Engineer: The target is a bacterial carrier domain-containing protein: MDKGEIAAVVRRELQRIAPEADIEALDPDGDVREELDIDSMDLLRFVTALDAELGVSVPESDYRRIATVRGCTDYLAEKLAQRAAQRAAQGRR

The starting nanobody, numbered sequentially along its chain, is: DVQLVESGGGLVQPGGSLRLSCAASGFTEYIIAMGWFRQAPGKEREFIGAILVLGGLTYYAVSEKGRFTISRDNSKNTLYLQMNSLRPEDTAVYYCAAQVRVADTISDESDYDYWGQGTLVTVSS

Computed backbone of the complex, before any changes:
Amino acid sequence: MDKGEIAAVVRRELQRIAPEADIEALDPDGDVREELDIDSMDLLRFVTALDAELGVSVPESDYRRIATVRGCTDYLAEKLAQRAAQRAAQGRR
Amino acid sequence: DVQLVESGGGLVQPGGSLRLSCAASGFTEYIIAMGWFRQAPGKEREFIGAILVLGGLTYYAVSEKGRFTISRDNSKNTLYLQMNSLRPEDTAVYYCAAQVRVADTISDESDYDYWGQGTLVTVSS
Repeated sequence: MDKGEIAAVVRRELQRIAPEADIEALDPDGDVREELDIDSMDLLRFVTALDAELGVSVPESDYRRIATVRGCTDYLAEKLAQRAAQRAAQGRR
Repeated sequence: DVQLVESGGGLVQPGGSLRLSCAASGFTEYIIAMGWFRQAPGKEREFIGAILVLGGLTYYAVSEKGRFTISRDNSKNTLYLQMNSLRPEDTAVYYCAAQVRVADTISDESDYDYWGQGTLVTVSS
């Protein structure tokens, strides 16, 4: 997956929790909770969906890092790349 | 497209030091990881090490522990390789490479999408 594909996953899952919102018009640096008026249950659904689709578990301590589409995309790219690199280092054991 | 240009190669005496640079241009915001490889005459290209652009974590080939350091200047999109205690067996063409996709490995050259032209390092007395 490249960053464009990861961002598409982020926007699709945001669209599911905010079906009336125009996710394509969302500023990638805008705070998604404020711009989409989503609550803590919506955020939990979003994080759960990212885990189900990408296998990345986002702890509450990292929620500030996923507050924007750009931040969330970068966070997911970082975690996926770390996982791939860690498996390469340990996959021989 | 991403373009990578290595520089800093040359002739150095055994025990010496050299710093290689790799300037990235084009769609550099899509880069996930950057790595260094080398190819000695008559040998296969081998992995030296890599850095994840986000987070700055570095990974080195086991054989290169302690002598080489990878770093990156995010503001200049420039990757560096600091080489110390150079030996004649370090003589090779050194390549910069970039990943724009999350790949299965950090150390496999087939998982790197863009490559520089290479810079020659000769270690000789």

Analyst: Every structure and binding effect here is a computed prediction rather than a measurement.

Engineer: How does the first candidate, I32H/V102L, fare?

Analyst: It ranks far worse than the start. In the starting binder, I32 in CDR1 rests against target K3, while V102 in CDR3 touches target L80 and forms a backbone-to-backbone hydrogen bond with M1. The mutant cannot be placed reliably, and neither mutation can be blamed alone.

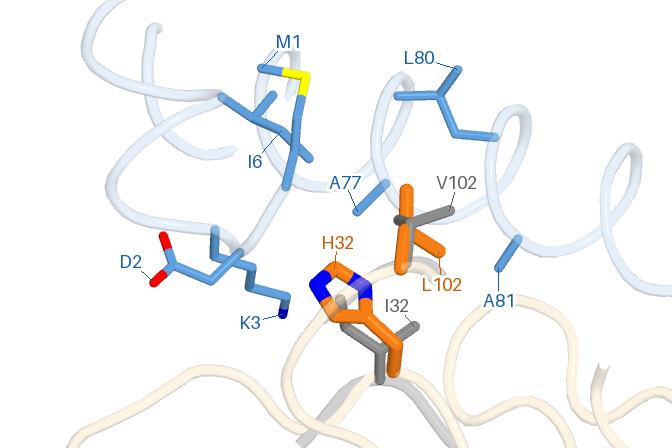
I32H/V102L is overlaid on the parent's pose near target M1, K3 and L80, with old side chains gray, new ones orange and target residues blue. In every panel, a dashed line is a polar contact in that particular model; a bond that most other predictions lack is treated as absent in the text.

Engineer: What about I31L/V102P?

Analyst: Predicted binding is greatly reduced, with no dependable pose. Binder I31 in CDR1 only grazes target K3, so I suspect the proline, which restricts the backbone and removes its amide hydrogen where the binder pairs with target M1.

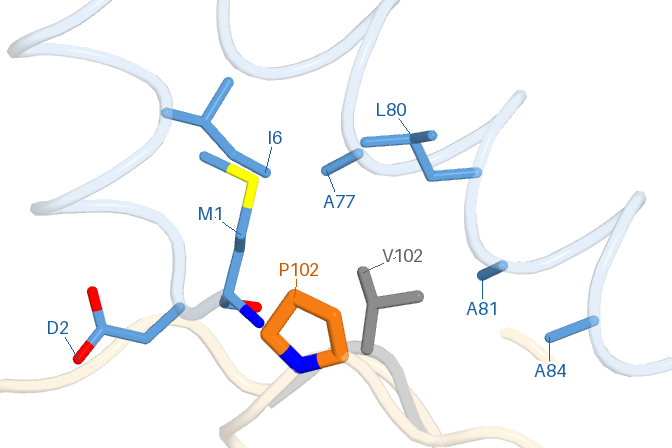
V102P is overlaid on the parent's pose beside target M1 and L80.

Engineer: And V100H/V102Q, both in CDR3?

Analyst: The calculation strongly disfavors it. Binder V100 only skims target D2 and K3, whereas V102 lies against the hydrophobic L80. A longer, polar glutamine may suit that spot poorly, but there is no reliable model of the new contacts, and the histidine may contribute.

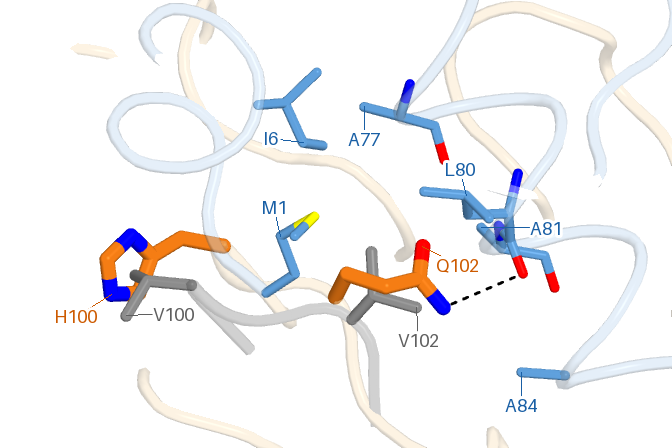
V100H/V102Q is shown with target M1, A77 and L80.

Engineer: What does A103L/I106F do in the same loop?

Analyst: Predicted affinity is much lower. In the parent, A103 brushes target A84 and I106 sits against A85, both on a helix. Larger side chains might crowd that helix, though the mutant has no trustworthy pose to show it.

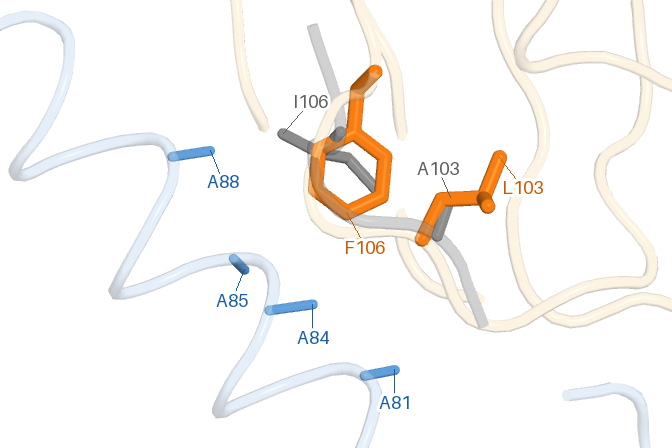
A103L/I106F is shown with target A81, A84, A85 and A88.

Engineer: How does L54E in CDR2 compare?

Analyst: It ranks better and becomes the parent. Both leucine and glutamate lie against target D74 and E78, and glutamate brings a negative charge close to that of D74. Like charges normally repel, so these contacts do not explain the gain.

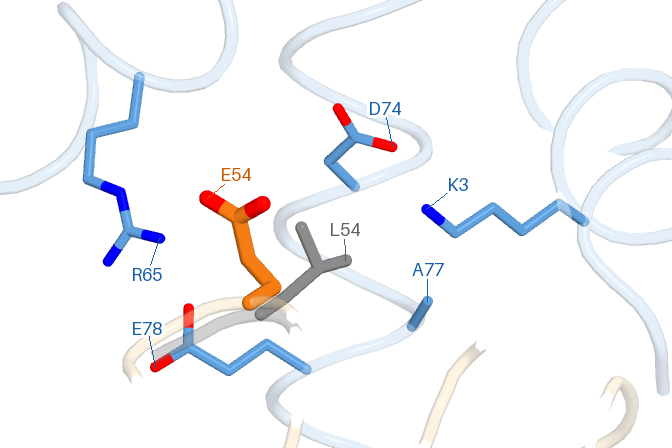
L54E is shown among target K3, D74 and E78.

Engineer: With E54 in place, what does R101I do?

Analyst: Predicted binding is sharply reduced. Binder R101 in CDR3 leans on target D2, and with isoleucine the complex becomes uncertain. A long, positive side chain plausibly suits that acidic loop residue better than a branched hydrocarbon does.

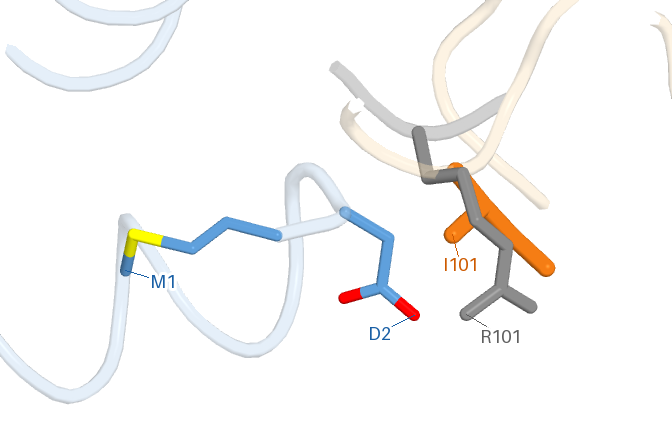
R101I is overlaid on the parent's pose near target M1 and D2.

Engineer: And V102P by itself?

Analyst: It is far inferior by the score. Proline alone is enough to leave the binder without a convincing pose. The likely reason is that it cannot reproduce valine's fit, with the backbone bonded to target M1 and the side chain against L80.

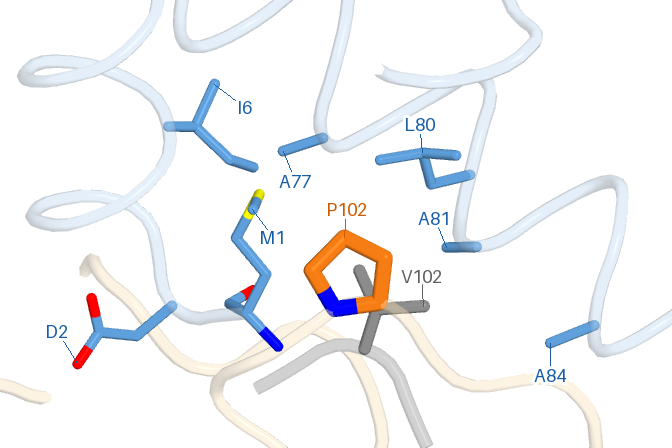
V102P is shown with target M1, I6 and L80.

Engineer: What happens with V102H/I106F?

Analyst: This candidate ranks far below the parent. Aromatic rings replace the aliphatic side chains that meet target L80 and A85, and no clear binding mode emerges. They may be too bulky there, though their effects cannot be separated.

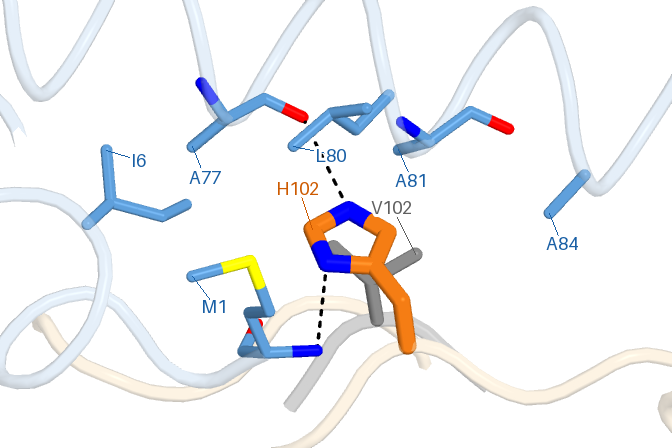
V102H is shown with target M1, L80 and A84.

Engineer: How about L52N/T105S?

Analyst: It is heavily disfavored by the calculation. Binder L52 in CDR2 covers target A81 and Q82, and T105 in CDR3 meets A88. Both mutations remove nonpolar surface, which could loosen packing along the helix, but the mutant's placement is too uncertain to tell.

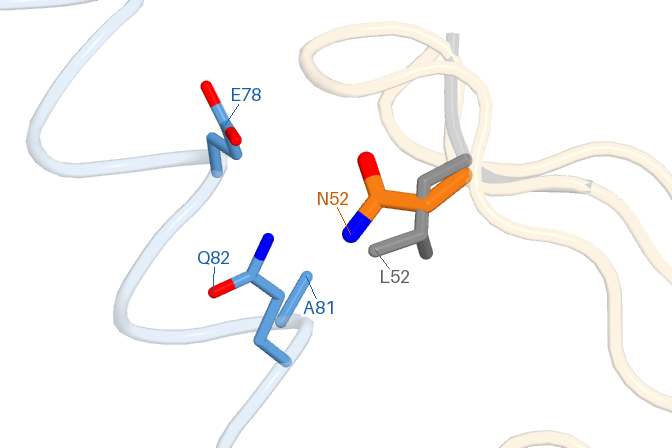
L52N is overlaid on the parent's pose near target E78, A81 and Q82.

Engineer: What comes of I31L/L57D?

Analyst: Predicted binding is improved, and both mutations join E54 in the parent. In CDR2, L57 simply rests on target Q82, whereas D57 hydrogen-bonds to it, and a carboxylate is a natural partner for glutamine's amide. Binder position 31 still only grazes target K3, while V102 gains contact with target A81. The new bond is a plausible cause, but neither mutation appears alone.

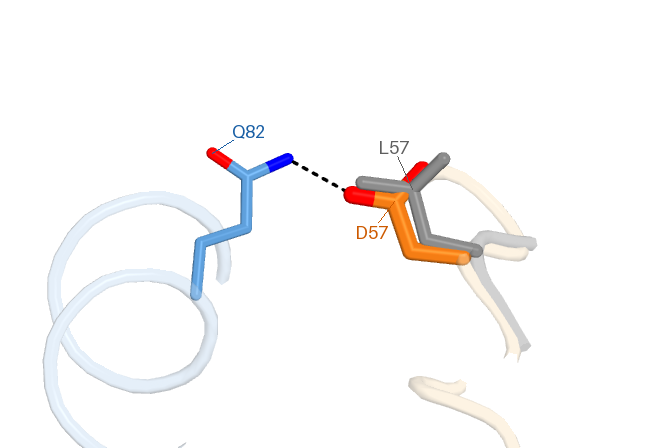
L57D is shown beside target Q82.

Engineer: On that parent, how does E54M/I106D do?

Analyst: Its predicted affinity is much lower. In this parent's model, E54 forms a salt bridge with target K3 as well as touching D74 and E78. Methionine keeps only the D74 contact. Binder I106 now just brushes target A85, aspartate there finds no steady partner, and the pose shifts. Losing the polar link to K3 and putting a charge near alanine could both be costly.

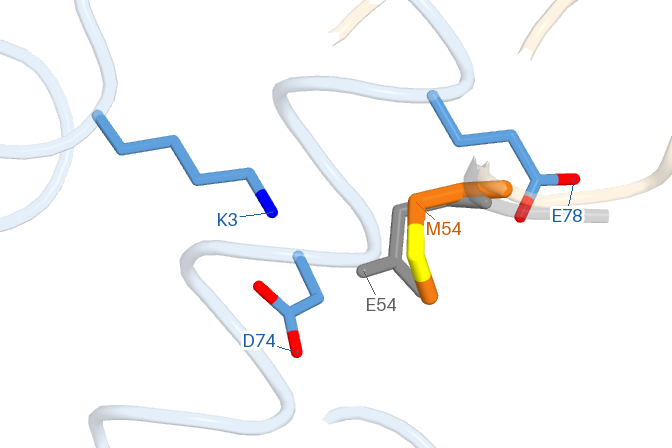
E54M is shown with target K3, D74 and E78.

Engineer: And E54L, which restores the starting residue?

Analyst: It ranks worse, so E54 stays. Leucine still lies against target D74 and E78 but cannot form the salt bridge to K3. That suggests a polar link to the lysine outweighs the repulsion from D74.

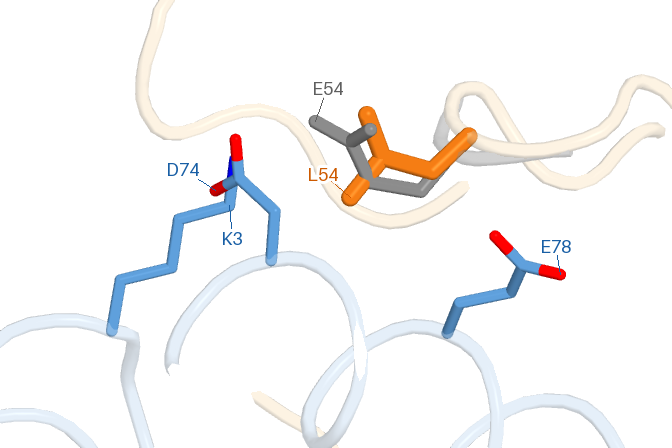
E54L is shown beside target K3, D74 and E78.

Engineer: What is the result for G55H/T105F?

Analyst: Predicted binding is greatly reduced, and the pose is unresolved. In the parent, G55 in CDR2 and T105 make only glancing contact with target E78 and A88, respectively. There may be too little room for rings, or CDR2 may need glycine's backbone freedom.

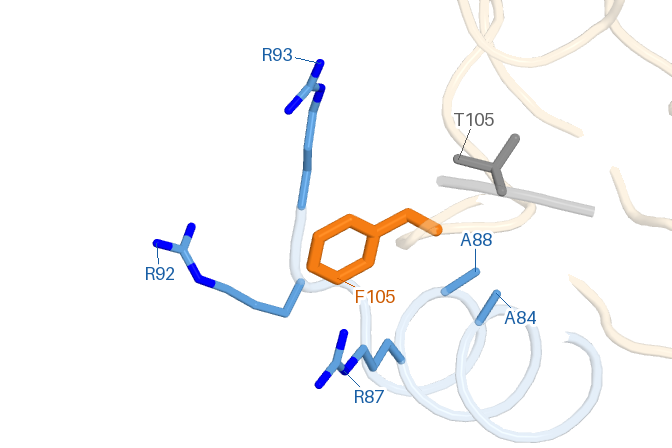
T105F is shown with target A84, A88 and R92.

Engineer: And for G55L/I106V?

Analyst: By the score it is far inferior, again without a credible pose. Valine shortens a side chain that hardly reaches target A85, while leucine adds bulk beside target E78. Both candidates that replace binder G55 fare badly, which hints that glycine matters, although each carries a second mutation.

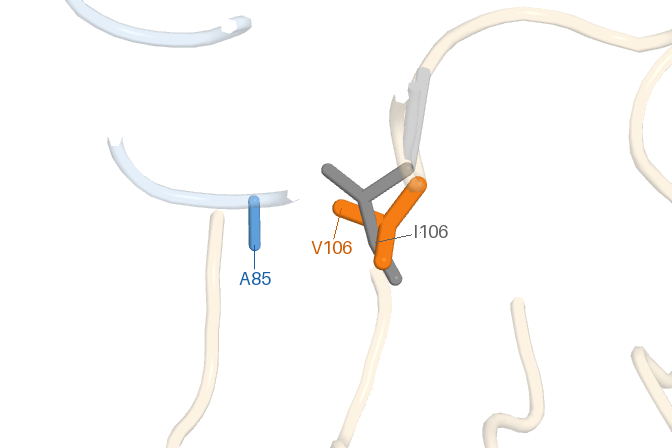
I106V is overlaid on the parent's pose beside target A85.

Engineer: Where does Y30W/E54N land?

Analyst: The calculation favors it, and both mutations are carried forward. In CDR1, Y30 only skims target K3, whereas the broader tryptophan lies against K3 and G4. Binder N54 trades the salt bridge for a hydrogen bond to K3 and still touches D74, though no longer E78. Asparagine thus keeps a polar link without the like-charge repulsion. Either change, or both, could account for the gain.

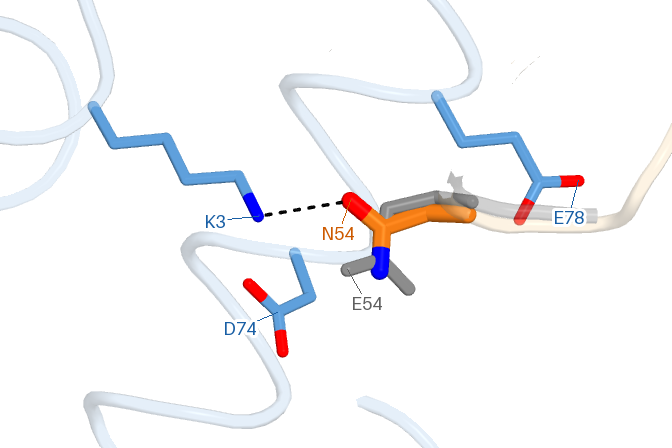
E54N is shown with target K3, D74 and E78.

Engineer: What does Y59H/T105L do from there?

Analyst: Predicted affinity is lower. Histidine in CDR2 meets target A85 as tyrosine does, leucine keeps target A88 and also reaches R92, and binder R101 picks up target M1. The contacts do not explain the drop, and touching more of the target is no guarantee of a better rank.

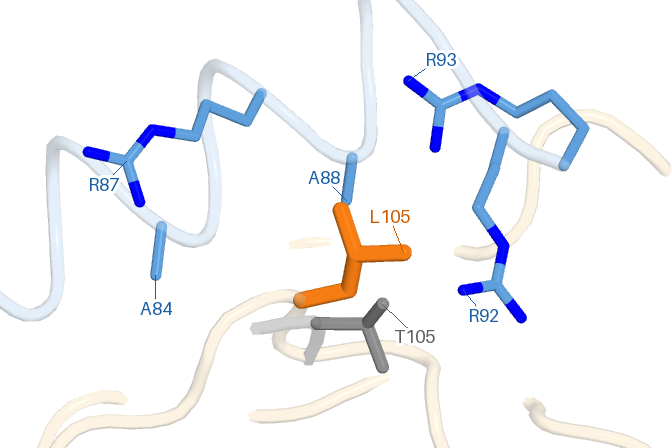
T105L is shown with target A84, A88 and R92.

Engineer: And N54R/V102N?

Analyst: It ranks far worse and cannot be positioned with confidence. Arginine puts a positive charge where N54 hydrogen-bonds to target K3, itself positive. Asparagine puts a polar group where V102 meets target L80. Either mismatch could be responsible.

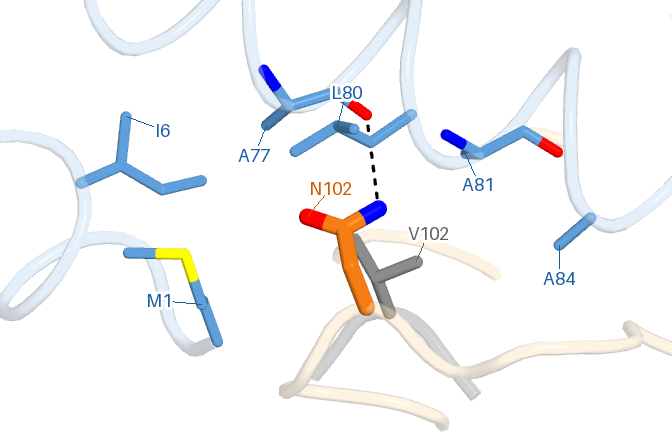
V102N is shown with target M1, A77 and L80.

Engineer: Which design is best overall?

Analyst: The one carrying Y30W/I31L/L54N/L57D relative to the start. It ranks far better than the starting nanobody, and its predicted interface is moderately confident. Its sequence is: DVQLVESGGGLVQPGGSLRLSCAASGFTEWLIAMGWFRQAPGKEREFIGAILVNGGDTYYAVSEKGRFTISRDNSKNTLYLQMNSLRPEDTAVYYCAAQVRVADTISDESDYDYWGQGTLVTVSS

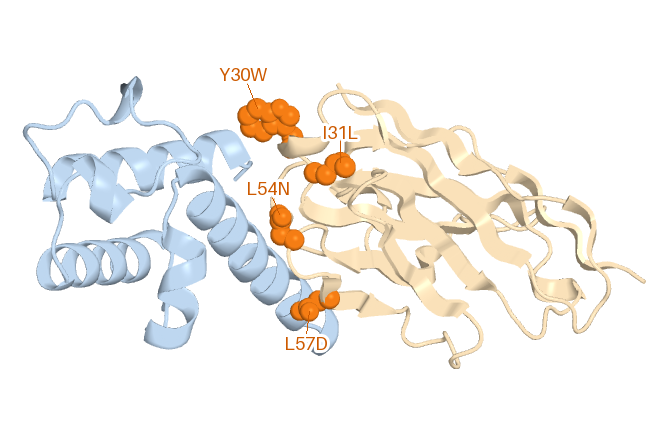
The final complex is shown with the target pale blue, the binder pale orange and side chains that differ from the start as orange spheres.

Engineer: So what does this target want from a binder?

Analyst: The predictions favor holding both the target's N-terminus and its helical face from D74 to A88. Target K3 is the hub: binder E29 and L31 make backbone hydrogen bonds with it, while W30 and I32 supply packing. Binder position 54 does best with a polar partner for that lysine, neutral asparagine in the top design. Nearby, binder R101 is preferred over isoleucine against target D2, and the compact V102 pairs with the backbone of target M1 while touching L80.

Along the helix, the favored binder sets L52, Y59, T105 and I106 against the target's alanines and offers D57 as a hydrogen-bond partner for target Q82.

The calculations argue against proline at binder position 102 and a purely hydrophobic residue at 54 or 101. They also discourage other replacements of V102, loss of G55, a polar residue at 52 and extra bulk at 103, 105 or 106, though those warnings rest on paired mutations.